Designing a minibinder for a bacterial carboxymuconolactone decarboxylase-like protein

A glycine forms the turn between two helices at the center of this site on the target, a bacterial carboxymuconolactone decarboxylase-like domain-containing protein. With no side chain, it leaves its backbone accessible. The structures and binding changes described here are all computational predictions, with no measurements behind them.

Target sequence: MQPGAPAGDTPPPQPPWLSVIEHRDPQFADSYLAMRERILKDGAIPAKYKLLIGMVTDAIAAHPDGVRTLADNARAAGATEPEVTEAVEVGYLYGGTAALVMGANAFGG

Starting binder, 75 residues: MSKKYKKLKKKIKKLLKRLRKLKKKLKGDPKAAFLISLEIRHLKNAQRFSEKGIDLIEIEVNDAEEFIAEVEAAQ

The predicted pose of the binder on its target:
Amino acid sequence: MQPGAPAGDTPPPQPPWLSVIEHRDPQFADSYLAMRERILKDGAIPAKYKLLIGMVTDAIAAHPDGVRTLADNARAAGATEPEVTEAVEVGYLYGGTAALVMGANAFGG
Amino acid sequence: MSKKYKKLKKKIKKLLKRLRKLKKKLKGDPKAAFLISLEIRHLKNAQRFSEKGIDLIEIEVNDAEEFIAEVEAAQ
Repeated sequence: MQPGAPAGDTPPPQPPWLSVIEHRDPQFADSYLAMRERILKDGAIPAKYKLLIGMVTDAIAAHPDGVRTLADNARAAGATEPEVTEAVEVGYLYGGTAALVMGANAFGG
Repeated sequence: MSKKYKKLKKKIKKLLKRLRKLKKKLKGDPKAAFLISLEIRHLKNAQRFSEKGIDLIEIEVNDAEEFIAEVEAAQ
């Protein structure tokens, strides 16, 4: 738990490998998180679709937890069920049935 | 290391070789060449998986075998 958590009282989750770096160089970890935020915020591509792009890369790389998390984050950012479905289908086209099996993790199962 | 995992990895290499030969044979058919290129991509993706992904590797191997059989039967 981080005392003095930011406004909204939700500390940012970070991957364990970044926590290792943070102990050695906290400014680098802060810079990484700022860059991640800059990449994922609304821009030429709305944030919801950037999150679906990440979901598809995880489906192809066979990271089912990432598929589920990024799909849920995309929904929280406004992605509709048809939009999630089409992203999974794009993953299938380029990644094959294995990517479809992984992409199914976007839907509760 | 599973013997099934090693066997599937060897099978991917043989299937990629067969798909590349098939693509050369059918280079005058752009639709067939595109579908063969996708199958090659799917196998190359499966080739990256570790033993923990063995079920996914097997799925892609079976799909590729089925695809090749369908294309060859149409010749």

The glycine is the target's G96, preceded by L93, Y94 and G95 and followed by T97, A98, V101 and M102. The target's I60, A61 and A62 form a neighboring patch. The binder meets this surface with its second helix (L38, R41, H42, N45), a loop (F49) and its third helix (L56, I59, E60, D63). Each mutant is made from the baseline, the best design so far, and compared with it. All substitutions are in the binder.

1. E to N at position 60 is expected to help. From the third helix, the glutamate lies against the target's G96 and A98 and hydrogen bonds to the backbone of T97 and A98. Asparagine keeps those bonds and adds the backbone of G95. Its amide can donate as well as accept hydrogen bonds, which probably suits a turn presenting both carbonyl and NH groups. N60 enters the baseline.

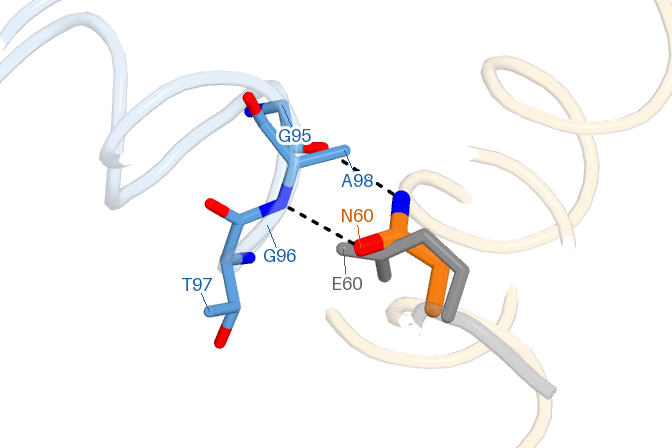
E to N at binder position 60 beside target G95, G96, T97 and A98, with the old side chain gray, the new one orange and target residues blue. Dashes in these pictures mark polar contacts in a single prediction; the text goes by what most predictions agree on, which may be fewer bonds.

2. With L to T at position 38 and L to I at position 56, computed binding goes down sharply. In the baseline, L38 rests on the target's L93, and L56 on its A98 and M102. The mutant has no reliable placement on the target. Both new side chains branch next to the backbone and may fit less well, but their effects cannot be separated.

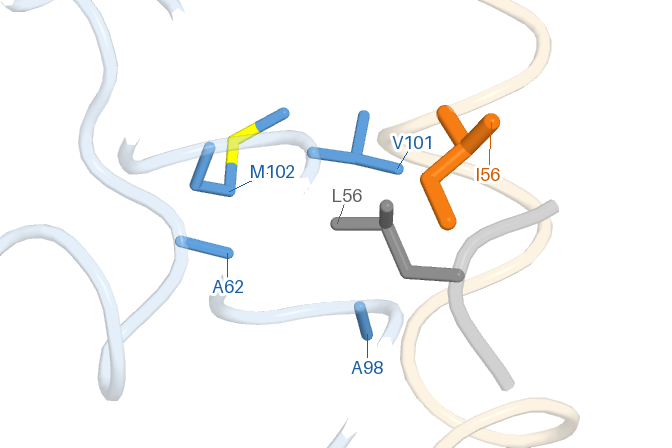
L to I at position 56, overlaid on the earlier design's pose, with target A62, A98, V101 and M102.

3. L to F at position 56 is expected to hurt badly. The leucine's contact with the target's A98 and M102 gives way to an uncertain binding mode. Phenylalanine is also hydrophobic, so the likely problem is the size and shape of its rigid ring.

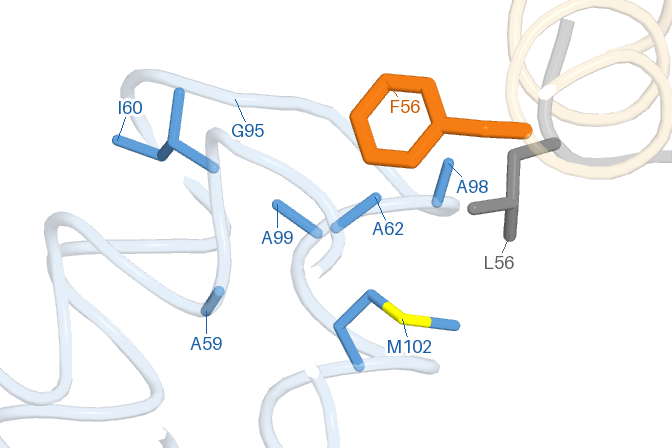
L to F at position 56 among target I60, A62, A98 and M102.

4. Combining L to I at position 56 with N to D at position 60 sends computed binding far down. No dependable complex is predicted. The pair alters both the packing on the target's A98 and M102 and the amide bonded to its turn, and either could be responsible. Both mutants containing I56 fare poorly, though each carries a second substitution.

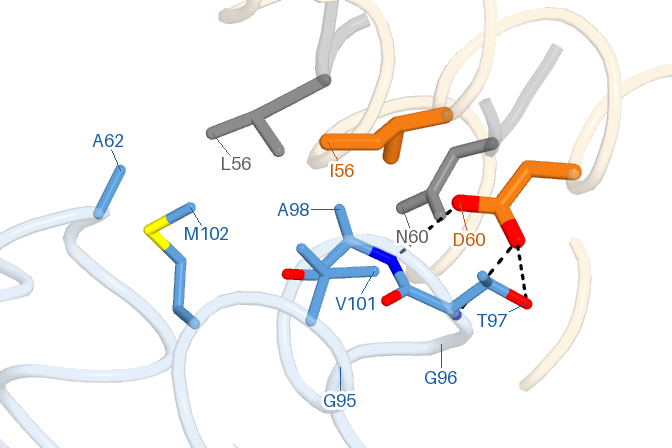
L to I at position 56 and N to D at position 60, with target G95 to A98, V101 and M102.

5. For D to M at position 63, computed binding goes down. The aspartate, on the third helix, hydrogen bonds to the target's T97, whereas methionine only grazes it. The binder's H42 also loses contact with the target's Y94, and its N45 trades a backbone bond to I60 for one to Y94. Losing the polar link may let the binder shift.

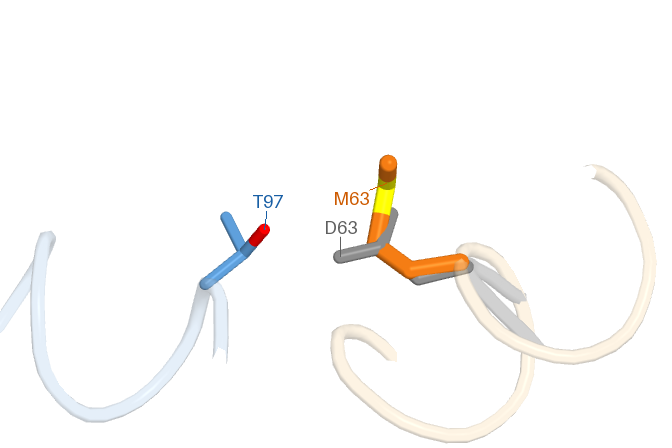
D to M at position 63 next to target T97.

6. R to K at position 41 leaves computed binding about level. Both side chains lie against the target's Y94 from the second helix. Either offers a long, positively charged arm to the aromatic ring, so arginine's particular head group seems unnecessary. The baseline keeps R41.

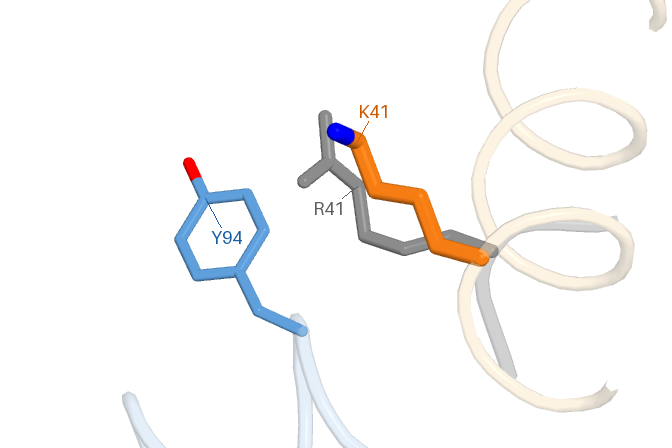
R to K at position 41 next to target Y94.

7. H to M at position 42 is expected to hurt a great deal. The histidine reaches from the second helix to cover the target's Y94, G95 and G96, hydrogen bonding to the backbone of L93 and G96. With methionine, the binder finds no convincing position. A flexible, nonpolar chain presumably cannot replace a compact ring with a nitrogen on each side.

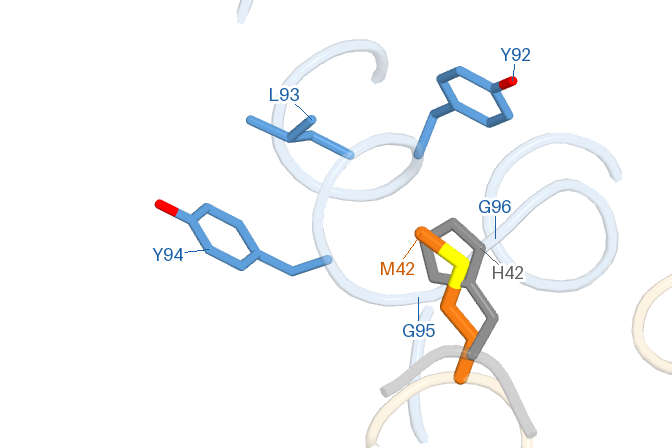
H to M at position 42 beside target Y92 to G96.

8. Computed binding goes down steeply with L to P at position 38. The leucine packs against the target's L93, while the proline mutant cannot be placed with confidence. Proline shortens the side chain and removes a backbone NH from the second helix, so the cost could come from distorting the helix as well as from lost packing.

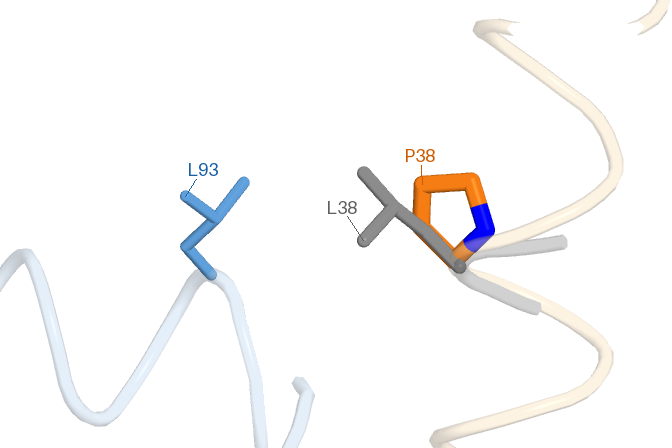
L to P at position 38 next to target L93.

9. D to L at position 63 is expected to hurt severely. Leucine resembles aspartate in outline, but its side chain cannot hydrogen bond to the target's T97, and the predicted complex becomes unreliable. This suggests that filling the space is not enough.

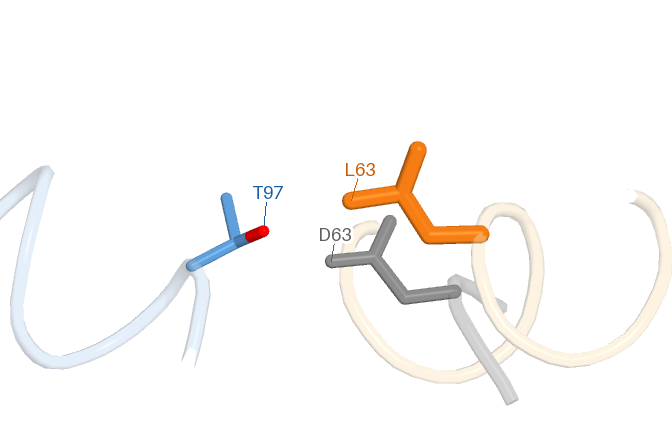
D to L at position 63 next to target T97.

10. After D to S at position 63, computed binding goes a long way down. Again no clear binding mode replaces the one in which aspartate holds the target's T97. Serine can hydrogen bond but is shorter and uncharged, so reach or charge probably matters along with polarity.

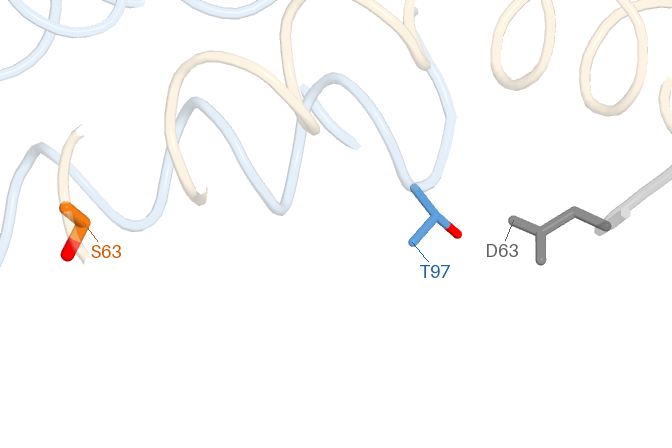
D to S at position 63, overlaid on the earlier design's pose, with target T97.

11. G to N at position 53 makes computed binding go up. This loop glycine has no consistent contact with the target, and asparagine just brushes the target's A62. The binder's N60 also settles against A98. So little new contact hardly explains the gain, although asparagine might steady the loop leading into the third helix. N53 joins N60 in the baseline.

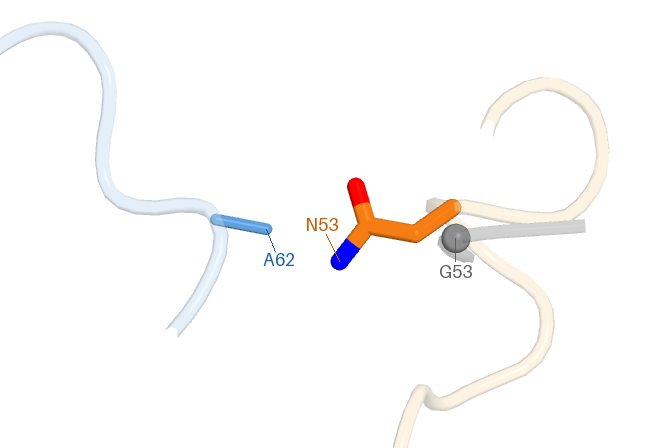
G to N at position 53 near target A62.

12. D to H at position 63 is expected to hurt greatly. The hydrogen bond to the target's T97 dwindles to a faint touch, and the binder's N60 loses its packing on A98. Histidine is polar, but its ring apparently cannot reproduce the geometry or charge of a short carboxylate.

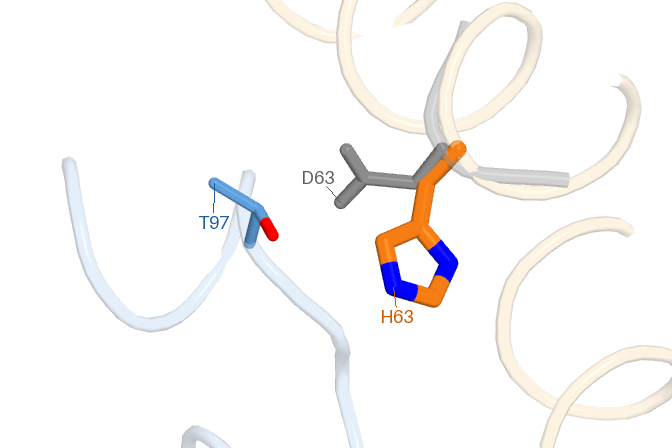
D to H at position 63 next to target T97.

13. With L to V at position 56, computed binding goes down heavily. Valine touches the same target residues as leucine, A98, V101 and M102, and the binder's N45 and F49 even gain contact with the target's I60 and A61, respectively. The contacts therefore do not explain the loss. Valine may fill the space less well, and its branching next to the backbone is less favorable in a helix.

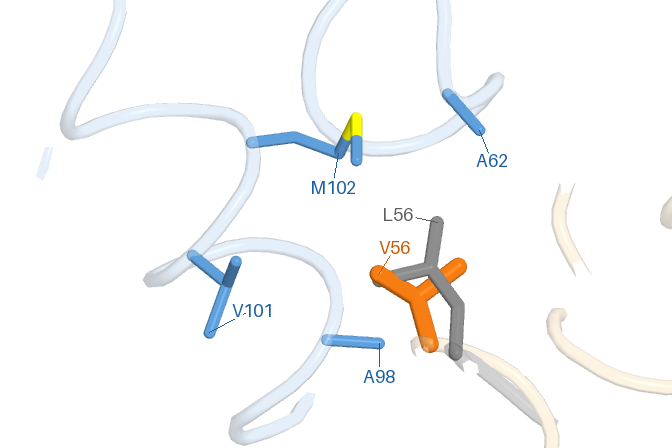
L to V at position 56 with target A62, A98, V101 and M102.

14. N to V at position 45 together with F to Y at position 49 is expected to help. On the second helix, valine gives up asparagine's bonds to the target backbone at I60 and G95 and packs against I60 instead. In the loop, tyrosine keeps phenylalanine's contact with the target's A62, extends it to A61 and hydrogen bonds to the I60 backbone. The target's I60 thus gains a nonpolar neighbor while keeping a polar partner, a plausible benefit that cannot be assigned to either substitution alone. Both pass into the baseline.

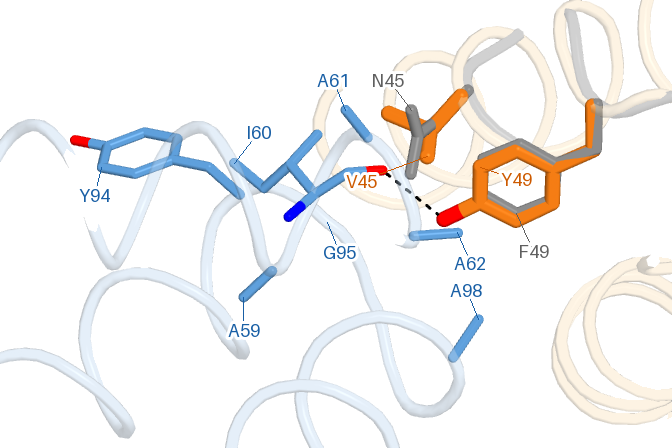
N to V at position 45 and F to Y at position 49, with target A59 to A62, Y94, G95 and A98.

15. Pairing R to F at position 41 with I to E at position 59 makes computed binding go down. F41 still lies on the target's Y94 and E59 on its T97, while the binder's L38 picks up Y94 and its Y49 picks up A98. These contacts offer no clear cause. The pair removes a positive charge and adds a negative one near the binder's D63, and either change might be unfavorable.

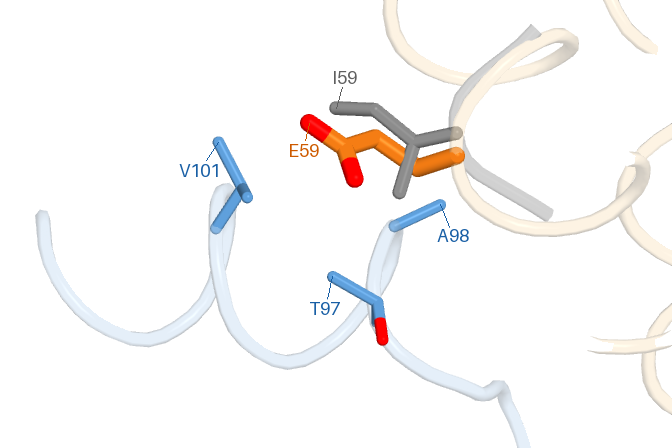
I to E at position 59 with target T97, A98 and V101.

16. L to P at position 38 plus L to R at position 56 is expected to do great harm. The leucines that meet the target's L93 and its A98, V101 and M102 are both gone, and no trustworthy arrangement emerges. Arginine seems a poor match for a nonpolar patch, but P38 alone causes a large predicted loss in mutant 8, so this says little about R56.

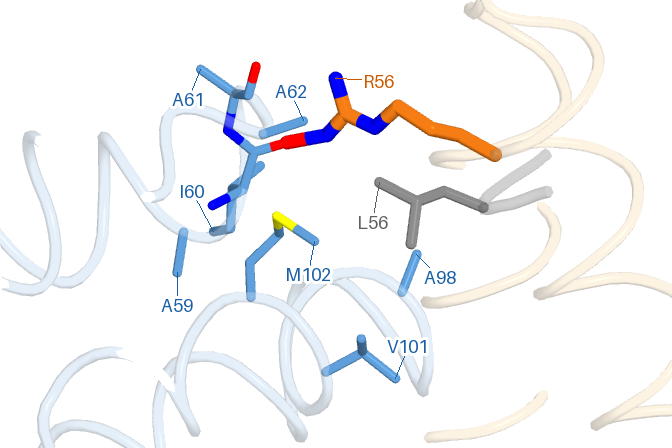
L to R at position 56 among target I60, A62, A98, V101 and M102.

17. Computed binding goes down with N to S at position 53 and L to M at position 56. Serine skims the target's A62 as asparagine does, methionine retains A98, V101 and M102, and the binder's Y49 adds packing on the target's I60. The contacts reveal neither the cause nor which substitution matters. The loss is milder than for other mutants at position 56, perhaps because flexible methionine approximates leucine's shape.

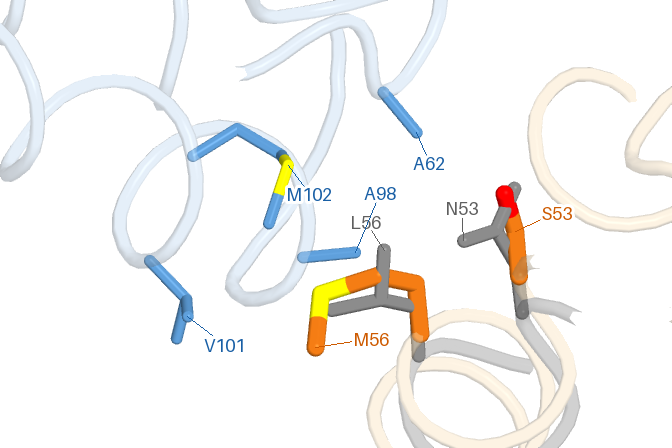
N to S at position 53 and L to M at position 56, with target A62, A98, V101 and M102.

18. H to Y at position 42 is expected to hurt. Tyrosine still covers the target's Y94, G95 and G96, keeps the backbone bond to L93 and adds packing there, but the bond to G96 disappears. Taken with the larger loss for methionine, this suggests that a polar ring preserves part of the fit, while histidine bridges both backbone partners.

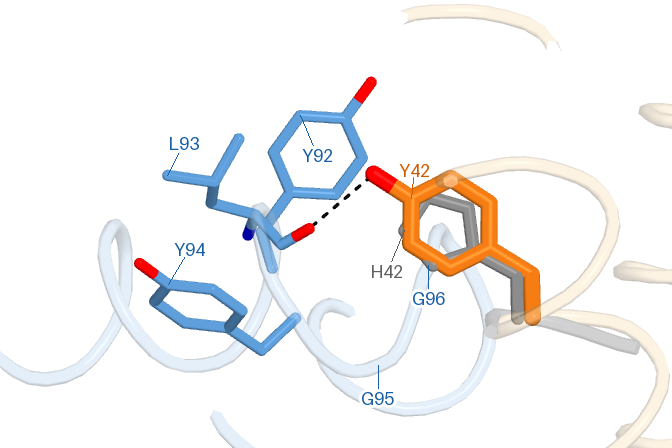
H to Y at position 42 beside target Y92 to G96.

19. For N to D at position 60, computed binding goes down. Aspartate bonds to the backbone of the target's A98 and packs against it, but loses asparagine's bonds to G95 and T97. The binder's Y49 gains contact with A98. Like the original glutamate, aspartate normally cannot donate a hydrogen bond, which supports the inference that the turn prefers an amide.

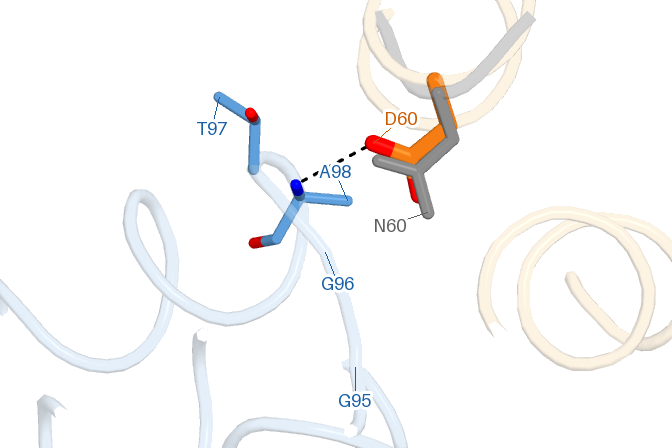
N to D at position 60 beside target G95, G96, T97 and A98.

The best design is mutant 14, which carries V45, Y49, N53 and N60. Its computed binding is far above that of the starting binder, and its interface is predicted with confidence.

Final sequence: MSKKYKKLKKKIKKLLKRLRKLKKKLKGDPKAAFLISLEIRHLKVAQRYSEKNIDLIEINVNDAEEFIAEVEAAQ

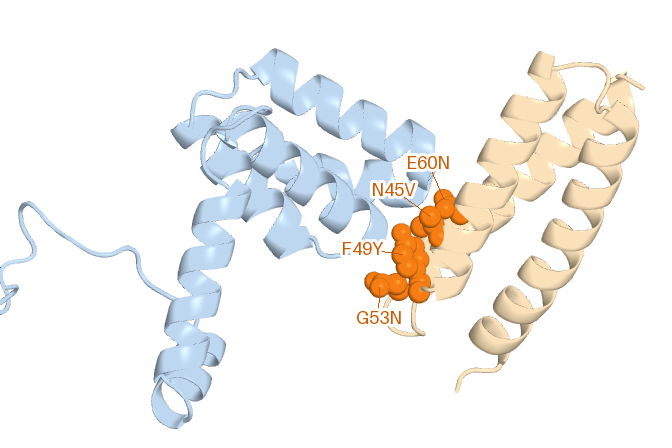
The final complex, with the target pale blue, the binder pale orange and side chains that differ from the start as orange spheres.

The predictions favor a binder that meets the target's glycine turn with precisely shaped polar side chains. These are histidine at position 42 for the backbone of the target's L93 and G96, asparagine at 60 for the backbone of G95, T97 and A98, and aspartate at 63 for T97. Around this center, they favor leucine at 56 against the target's A98, V101 and M102, and the pairing of V45 with Y49 against its I60 to A62 patch. Asparagine is preferred over glycine at loop position 53, for uncertain reasons.

Position 41 accepts arginine or lysine against the target's Y94. The binder's L38 and I59 supply nonpolar packing on L93 and T97, though their requirements are less well tested. The predictions argue against proline at 38, methionine or tyrosine at 42, phenylalanine or valine at 56, an acid at 60 and every replacement tried at 63.